Designing a minibinder for an EthD domain-containing protein

The target is an EthD domain-containing protein from an Acidobacteriota bacterium.

Target sequence: MRARQGDRLMSSNSKVTPAIRRRTLIGLAGLAASASALKMAWGAEPGPFVIKRASLLQRKPGISHEEFVKHWVEIHAPMARACPGIGRYALTIVKSASTRKDVAPYEIQVDGIAELWFKSQADFDAYSNSAATKRLRDDGATFIGREIDFITEEQVIIS

Starting binder sequence: EDDFYFNIPTSDELAADLGGESFRRVRRVFERFLAERGASLPEDDGARYPMSREDYSAFLALLDQ

The two are predicted to dock like this:
């Protein structure tokens, strides 16, 4: 039986047998010009992702930053593995904050920045509409007190 | 406020396709937390389990074990 596979969400499973002799092949070798084409320089390096969603998160009143981080890392983030469509997910935990003297500061407390990347609009829609994502949002409400979400476009300058 | 709650999904759906030992561990810890209080997992996914702030901290502390 196969484990799942695929992009996280489109899974299925299959097993390989040892005696297959599918000789297919042949040999060989198709070069695709994949490597070269991949290296085309078009200003910023194109990433495999077309949508990045970033969220600023403040902990629920009454809990500590450490409790927020523990819930986020040990409970919330693992639940995201069931969500379809996610291509990359990073938890950016705030360690400290500072302000500039020459720019007016924001007066906000941010405990974490959730970052999710998607390879297509279809992947983002699948994520947004899934039952697993609804459960993830419901869990978030138990420990997040304030949140604002951004749909962003990354321009990667140095990688 | 002092109304904390927890709605850990009770089904295997979240763990099924991801090698989700971490999620299954959290659920086992939550089951232990409930058993210490004379309760068991709700049957429905997304069921809300209200708890005090002190119980919330106690549950998080069990995750270290």
């Amino acid at each position: 039986m196969r484990a799942r596979q695929g992009d996280r969400l489109m899974s299925s499973n299959s097993k390989v047998t040892p005696a297959i002799r599918r000789r297919t092949l042949i040999g060989l070798a198709g070069l695709a010009a994949s490597a070269s084409a991949l290296k085309m320089a078009w200003g910023a390096e194109p990433g495999p992702f077309v949508i990045k969603r970033a969220s600023l998160l403040q902990r629920k009143p009454g809990i500590s930053h450490e409790e927020f981080v523990k819930h986020w890392v040990e409970i919330h983030a693992p639940m995201a593995r069931a969500c379809p469509g996610i291509g990359r997910y990073a938890l950016t935990i705030v360690k400290s904050a500072s302000t500039r003297k020459d720019v007016a500061p924001y007066e906000i407390q941010v405990d974490g920045i959730a970052e999710l990347w998607f390879k297509s609009q279809a992947d983002f829609d699948a994520y947004s509409n899934s039952a697993a994502t609804k459960r993830l949002r419901d869990d978030g409400a138990t420990f997040i007190g304030r949140e604002i979400d951004f749909i962003t476009e990354e321009q990667v300058i140095i990688s | 406020e002092d109304d904390f709650y927890f709605n850990i999904p009770t089904s295997d759906e979240l763990a099924a396709d991801l090698g989700g030992e971490s999620f299954r561990r959290v659920r086992r810890v939550f089951e232990r937390f409930l058993a210490e209080r004379g309760a068991s997992l709700p049957e429905d996914d997304g069921a809300r389990y209200p708890m005090s702030r002190e119980d919330y901290s106690a549950f998080l502390a069990l995750l270290d074990q």

All structures and binding effects here are computed, and only experiments could confirm them.

The first variant carries D12E in the binder's first helix and E43D in a loop. Neither original residue makes steady contact with the target. The pair is predicted to improve binding, and this variant becomes the parent. The new residues also stay out of contact, so any effect is probably indirect. Elsewhere, binder F23 gains packing against target I75 while binder R25 loses its salt bridge to target E74, but these shifts offer no clear explanation.

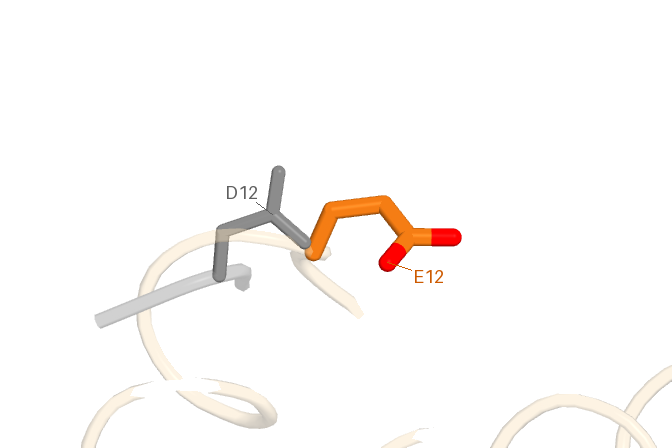
D12E, with the old binder overlaid on the new pose, the old side chain gray and the new one orange; target residues, blue in close-ups, are too distant to appear. The close-ups each come from a single predicted structure, whose polar contacts are dashed; the text counts only contacts that most of the models share.

The next variant combines F23Q, A39S and L41V. F23, in the binder's second helix, rests against target I75 and M79, while the other two are loop positions with no stable contact. Predicted binding is much weaker, and no reliable binding arrangement emerges. Polar glutamine may suit that hydrophobic patch poorly, though the loop mutations could also contribute.

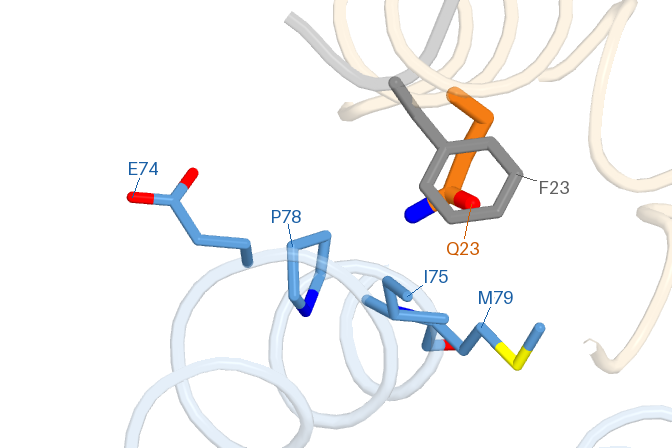
F23Q overlaid on the parent's pose, near target E74, I75, P78 and M79.

F23L alone replaces the same ring over target I75 and M79 with a smaller, branched side chain. The calculation strongly disfavors it and cannot place the binder with confidence. In this parent, hydrophobic character alone is evidently not enough at position 23.

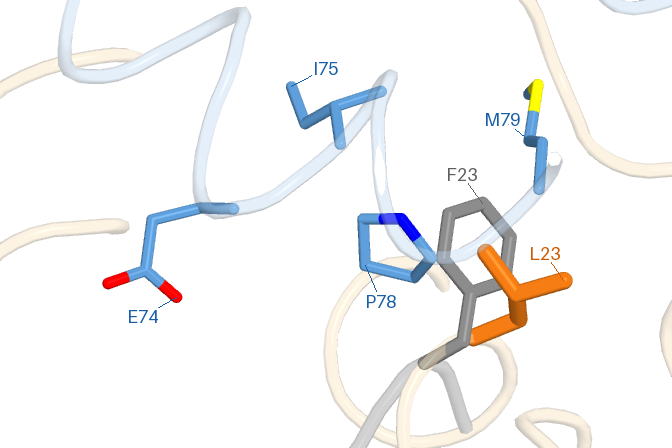
F23L overlaid on the parent's pose, near target E74, I75, P78 and M79.

In the binder's third helix, S57D changes a serine that hydrogen bonds to target E67. It is predicted to destabilize the complex greatly, leaving the binder's position uncertain. Aspartate likely trades a hydrogen bond donor for a negative charge that repels the glutamate.

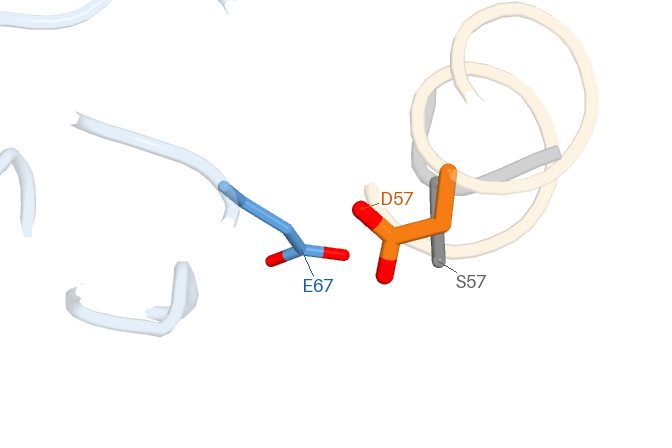
S57D overlaid on the parent's pose, beside target E67.

I8T alters a residue in the binder's first strand that only grazes target I75. Predicted binding is far weaker, with no dependable model of the complex. So light a contact hardly explains this, and the isoleucine may instead support the binder's own fold.

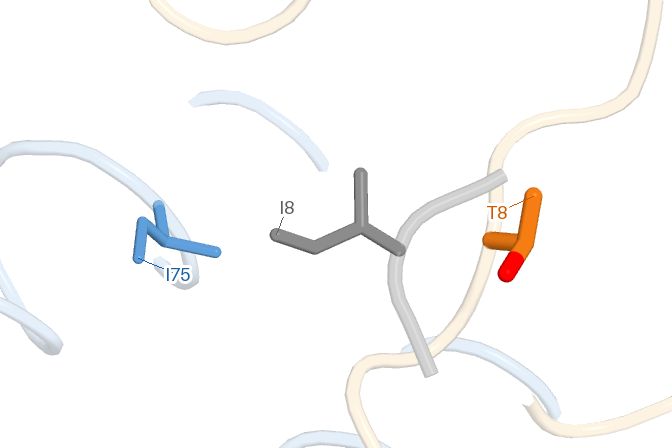
I8T beside target I75.

D2W, Y5S and R53H come together. Binder D2 has no lasting contact, and Y5 lies against target T142. R53, in the third helix, forms a salt bridge with target E67 and both touches target G62 and hydrogen bonds to its backbone. The variant is disfavored by the calculation. W2 now reaches target K60, but S5 scarcely meets T142, and H53 packs and hydrogen bonds with E67 without the salt bridge or the G62 contacts. The losses from the two shorter side chains may outweigh what tryptophan adds.

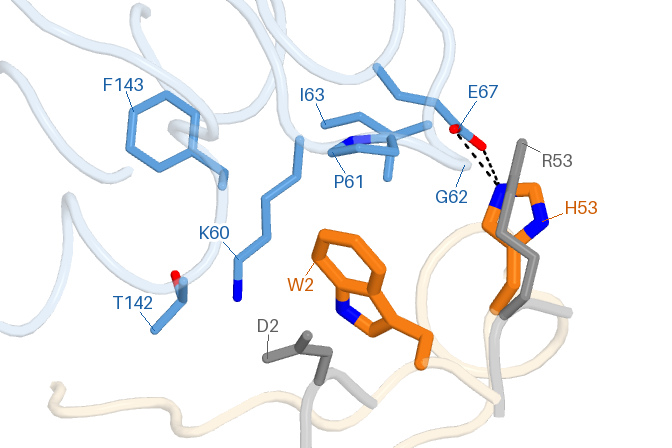
R53H and D2W, with target K60, P61, G62, I63, E67, T142 and F143.

Another variant pairs F4Y with G19D. Binder F4 sits against G62 and I63 in a target loop, and G19, at the start of the second helix, brushes target P78. The pair is predicted to impair binding severely, and no convincing complex forms. The added hydroxyl may be hard to accommodate, or the backbone may need glycine's flexibility; the two effects cannot be separated.

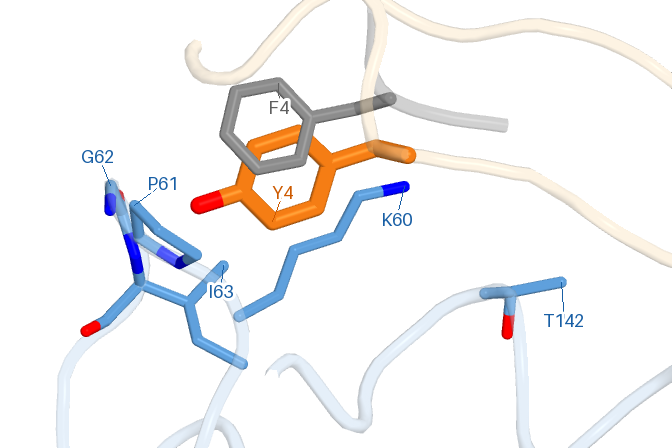
F4Y overlaid on the parent's pose, near target K60, P61, G62, I63 and T142.

L18E puts an acid at a binder loop position where leucine now contacts target M79. It is predicted to stabilize the complex and is carried into the new parent. E18 forms a salt bridge with target R81, and this charge pairing probably accounts for the gain. Binder Y5 also acquires hydrogen bonds with target D138 and T142, although some packing is lost, including binder F6 against target H71.

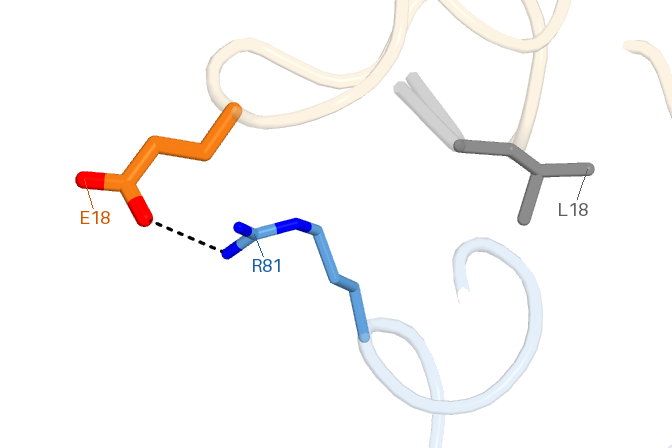
L18E beside target R81, with the old binder overlaid on the new pose.

F4S removes the binder ring that, in this parent, lies against target K60 and I63. Predicted binding is much weaker. Serine only skims target K60 and T142, and hydrogen bonds from binder Y5 to T142 and binder N7 to target D139 disappear. The ring seems to anchor the adjoining strand as well as making contacts of its own.

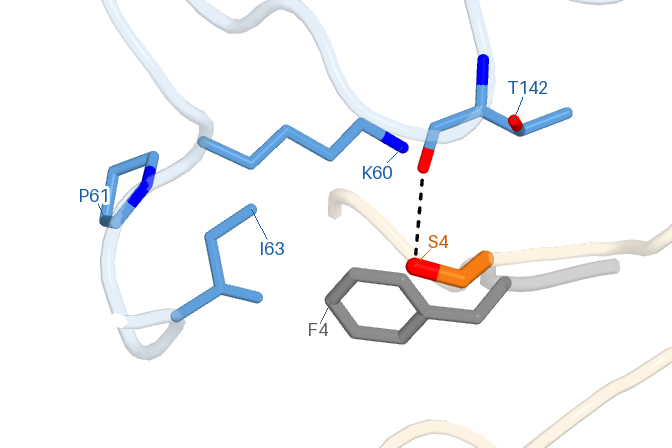
F4S near target K60, P61, I63 and T142.

The next mutations are D3L, R53Q and L60K. Binder D3 hydrogen bonds through its backbone to target K60, R53 engages target G62 and E67, and L60 nestles against E67, K70 and H71 on a target helix. The calculation strongly disfavors the combination and finds no trustworthy placement. Glutamine cannot keep the salt bridge, and lysine brings a positive charge near target K70, so either could plausibly contribute.

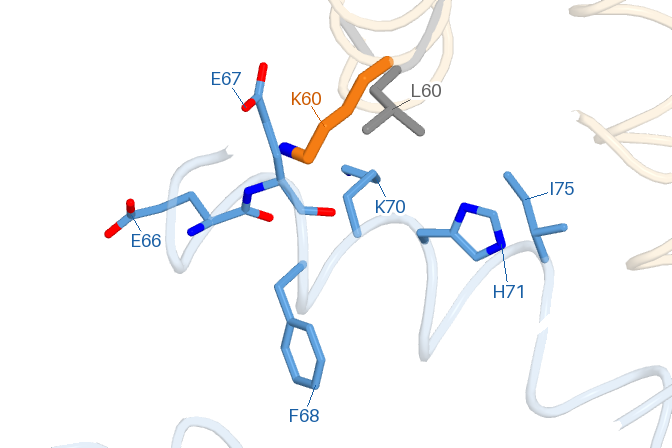
L60K overlaid on the parent's pose, near target E66, E67, F68, K70, H71 and I75.

F23L returns, accompanied by E36A and S57K. Binder F23 now covers target P78 and M79, E36 in the second helix has no steady partner, and S57 hydrogen bonds to target E67. The variant is predicted to improve binding and becomes the parent, with all three mutations. L23 preserves the P78 and M79 contacts, and A36 remains out of contact. K57 forms a salt bridge with E67, packs against it and hydrogen bonds to the backbone of target G62. Binder E13, A16 and V26 also gain packing against target M79, R81 and I75, respectively.

Lysine's charge is an appealing explanation, given the result with aspartate at 57, but no variant tests it alone. Leucine at 23 was strongly disfavored in an earlier parent, so its effect apparently depends on the surrounding sequence.

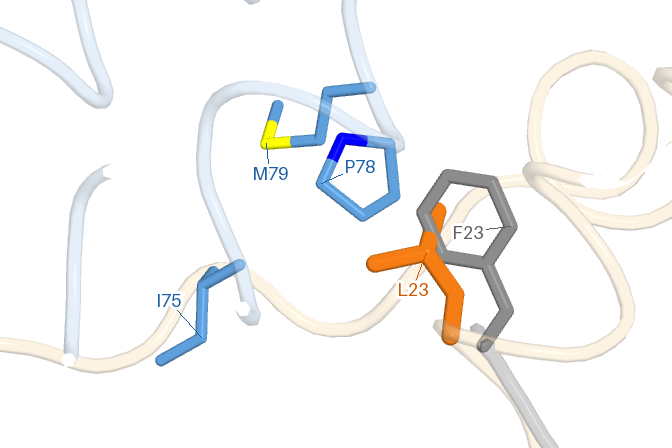
F23L beside target I75, P78 and M79.

E13R and L60V are tested together. E13, in the binder's first helix, touches target M79 and forms a salt bridge with target R135, while L60 still meets target E67, K70 and H71. They are predicted to destabilize the complex greatly, and its arrangement becomes uncertain. Arginine would be expected to repel R135, and the shorter valine may leave a gap against the target helix.

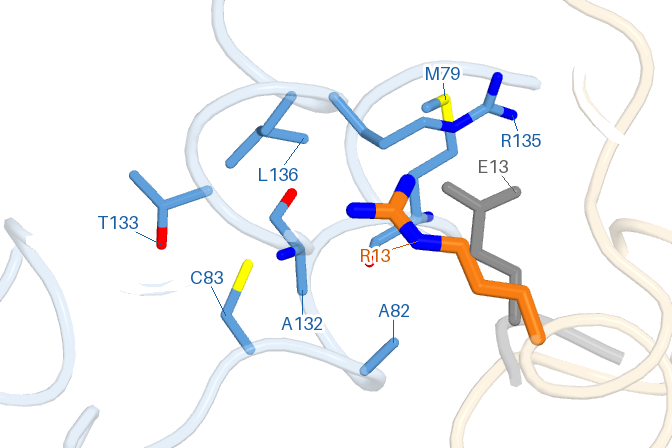
E13R overlaid on the parent's pose, near target M79, A82, R135 and neighboring residues.

L63I moves the side-chain branch of a residue in the binder's third helix that contacts target K70, E74 and I75. Predicted binding is essentially unchanged, and the parent is retained. Isoleucine touches the same residues, suggesting that this spot accepts either shape.

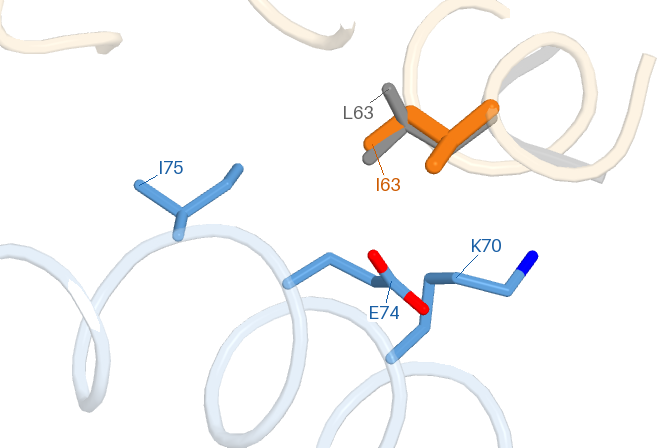
L63I beside target K70, E74 and I75.

D2F and E13Y introduce aromatic rings in the binder, one at a position without steady contact and one in place of the glutamate against target M79 and R135. Predicted binding is far weaker, with no well-defined pose. Losing the R135 salt bridge is a plausible cause, though D2F may share responsibility.

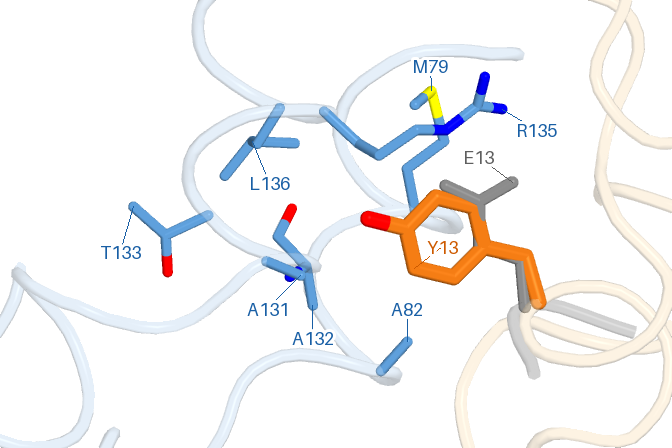
E13Y overlaid on the parent's pose, near target M79, A82, R135 and neighboring residues.

F4Y, L23F and F59Y make up another variant. Binder F4 contacts target K60 and I63, L23 contacts target P78 and M79, and F59, in the third helix, contacts target I75. The set is strongly disfavored by the calculation. Y4 and F23 keep their partners, but Y59 hardly reaches I75, and binder F6 loses touch with it too. The hydrogen bonding between binder Y5 and target T142 is also rearranged. Poorer packing around I75 may contribute, but F4Y has now appeared in two disfavored variants and could matter as well.

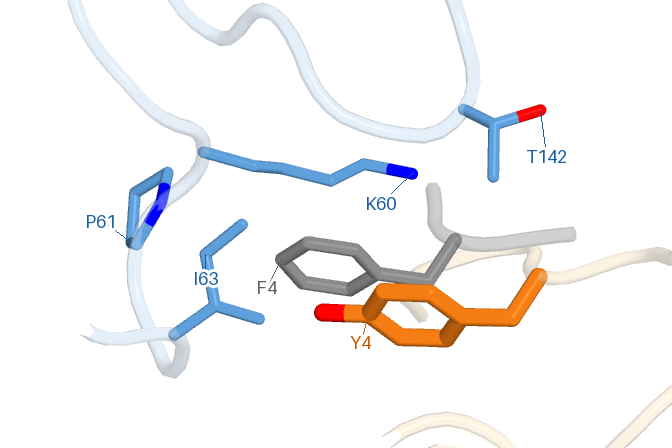
F4Y near target K60, P61, I63 and T142.

F4Q, E13I and V26K replace the binder's ring against target K60 and I63, its glutamate against target M79 and R135, and a second-helix valine against target I75. Together they are predicted to impair binding severely, and the binder cannot be placed reliably. Each mutation seems a poor match: glutamine gives up ring packing, isoleucine cannot form the salt bridge, and lysine puts charge against a hydrophobic residue.

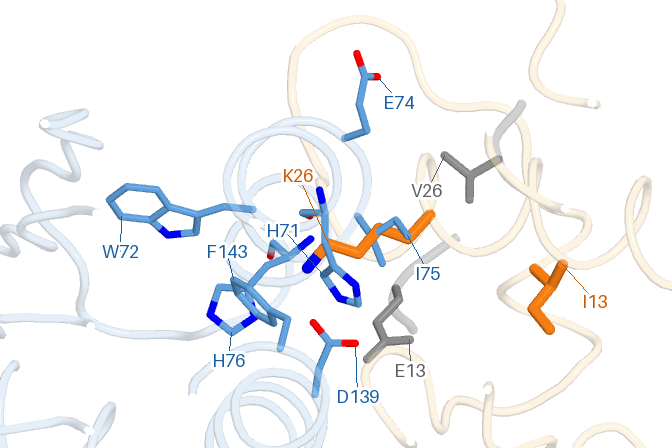
E13I and V26K overlaid on the parent's pose, with target residues including H71, E74 and I75.

The best design overall carries D12E, E13's neighbor, together with L18E, F23L, E36A, E43D and S57K. Its predicted binding is much stronger than that of the starting binder, and its interface is modelled with confidence.

Final binder sequence: EDDFYFNIPTSEELAADEGGESLRRVRRVFERFLAARGASLPDDDGARYPMSREDYKAFLALLDQ

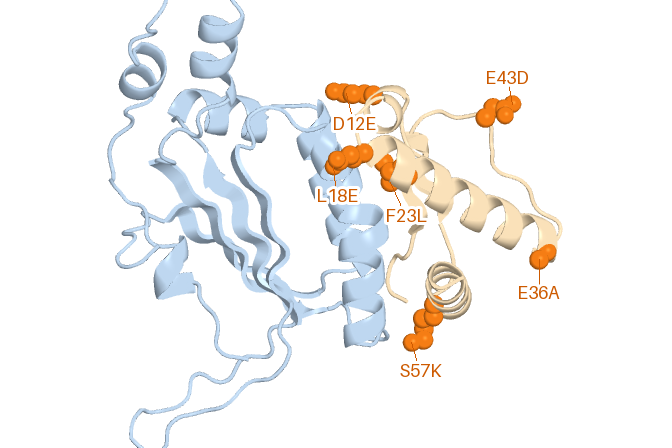
The final complex, with the target pale blue, the binder pale orange and side chains that differ from the start as orange spheres.

The predictions favor a binder that covers the target's hydrophobic surface and complements the charges around it. Binder F6, V26, F59 and leucine or isoleucine at 63 gather around target I75, while L23 covers target P78 and M79 in the final sequence. Binder L60 and Y56 meet target H71. Phenylalanine at binder position 4 suits target K60 and I63, and the adjacent Y5 hydrogen bonds to target D138 and T142.

Among the charges, the calculation favors glutamate at binder position 18 facing target R81. It also supports glutamate at 13 facing target R135 and lysine at 57 facing target E67, although these were tested only alongside other mutations. Binder R25 and D64 form further salt bridges with target E74 and K70.

The clearest changes to avoid, on these predictions, are serine at binder position 4, threonine at 8 and an acid at 57. Variants that replace E13, R53 or L60, or add polar groups against target I75, are also disfavored, though the individual causes are less certain.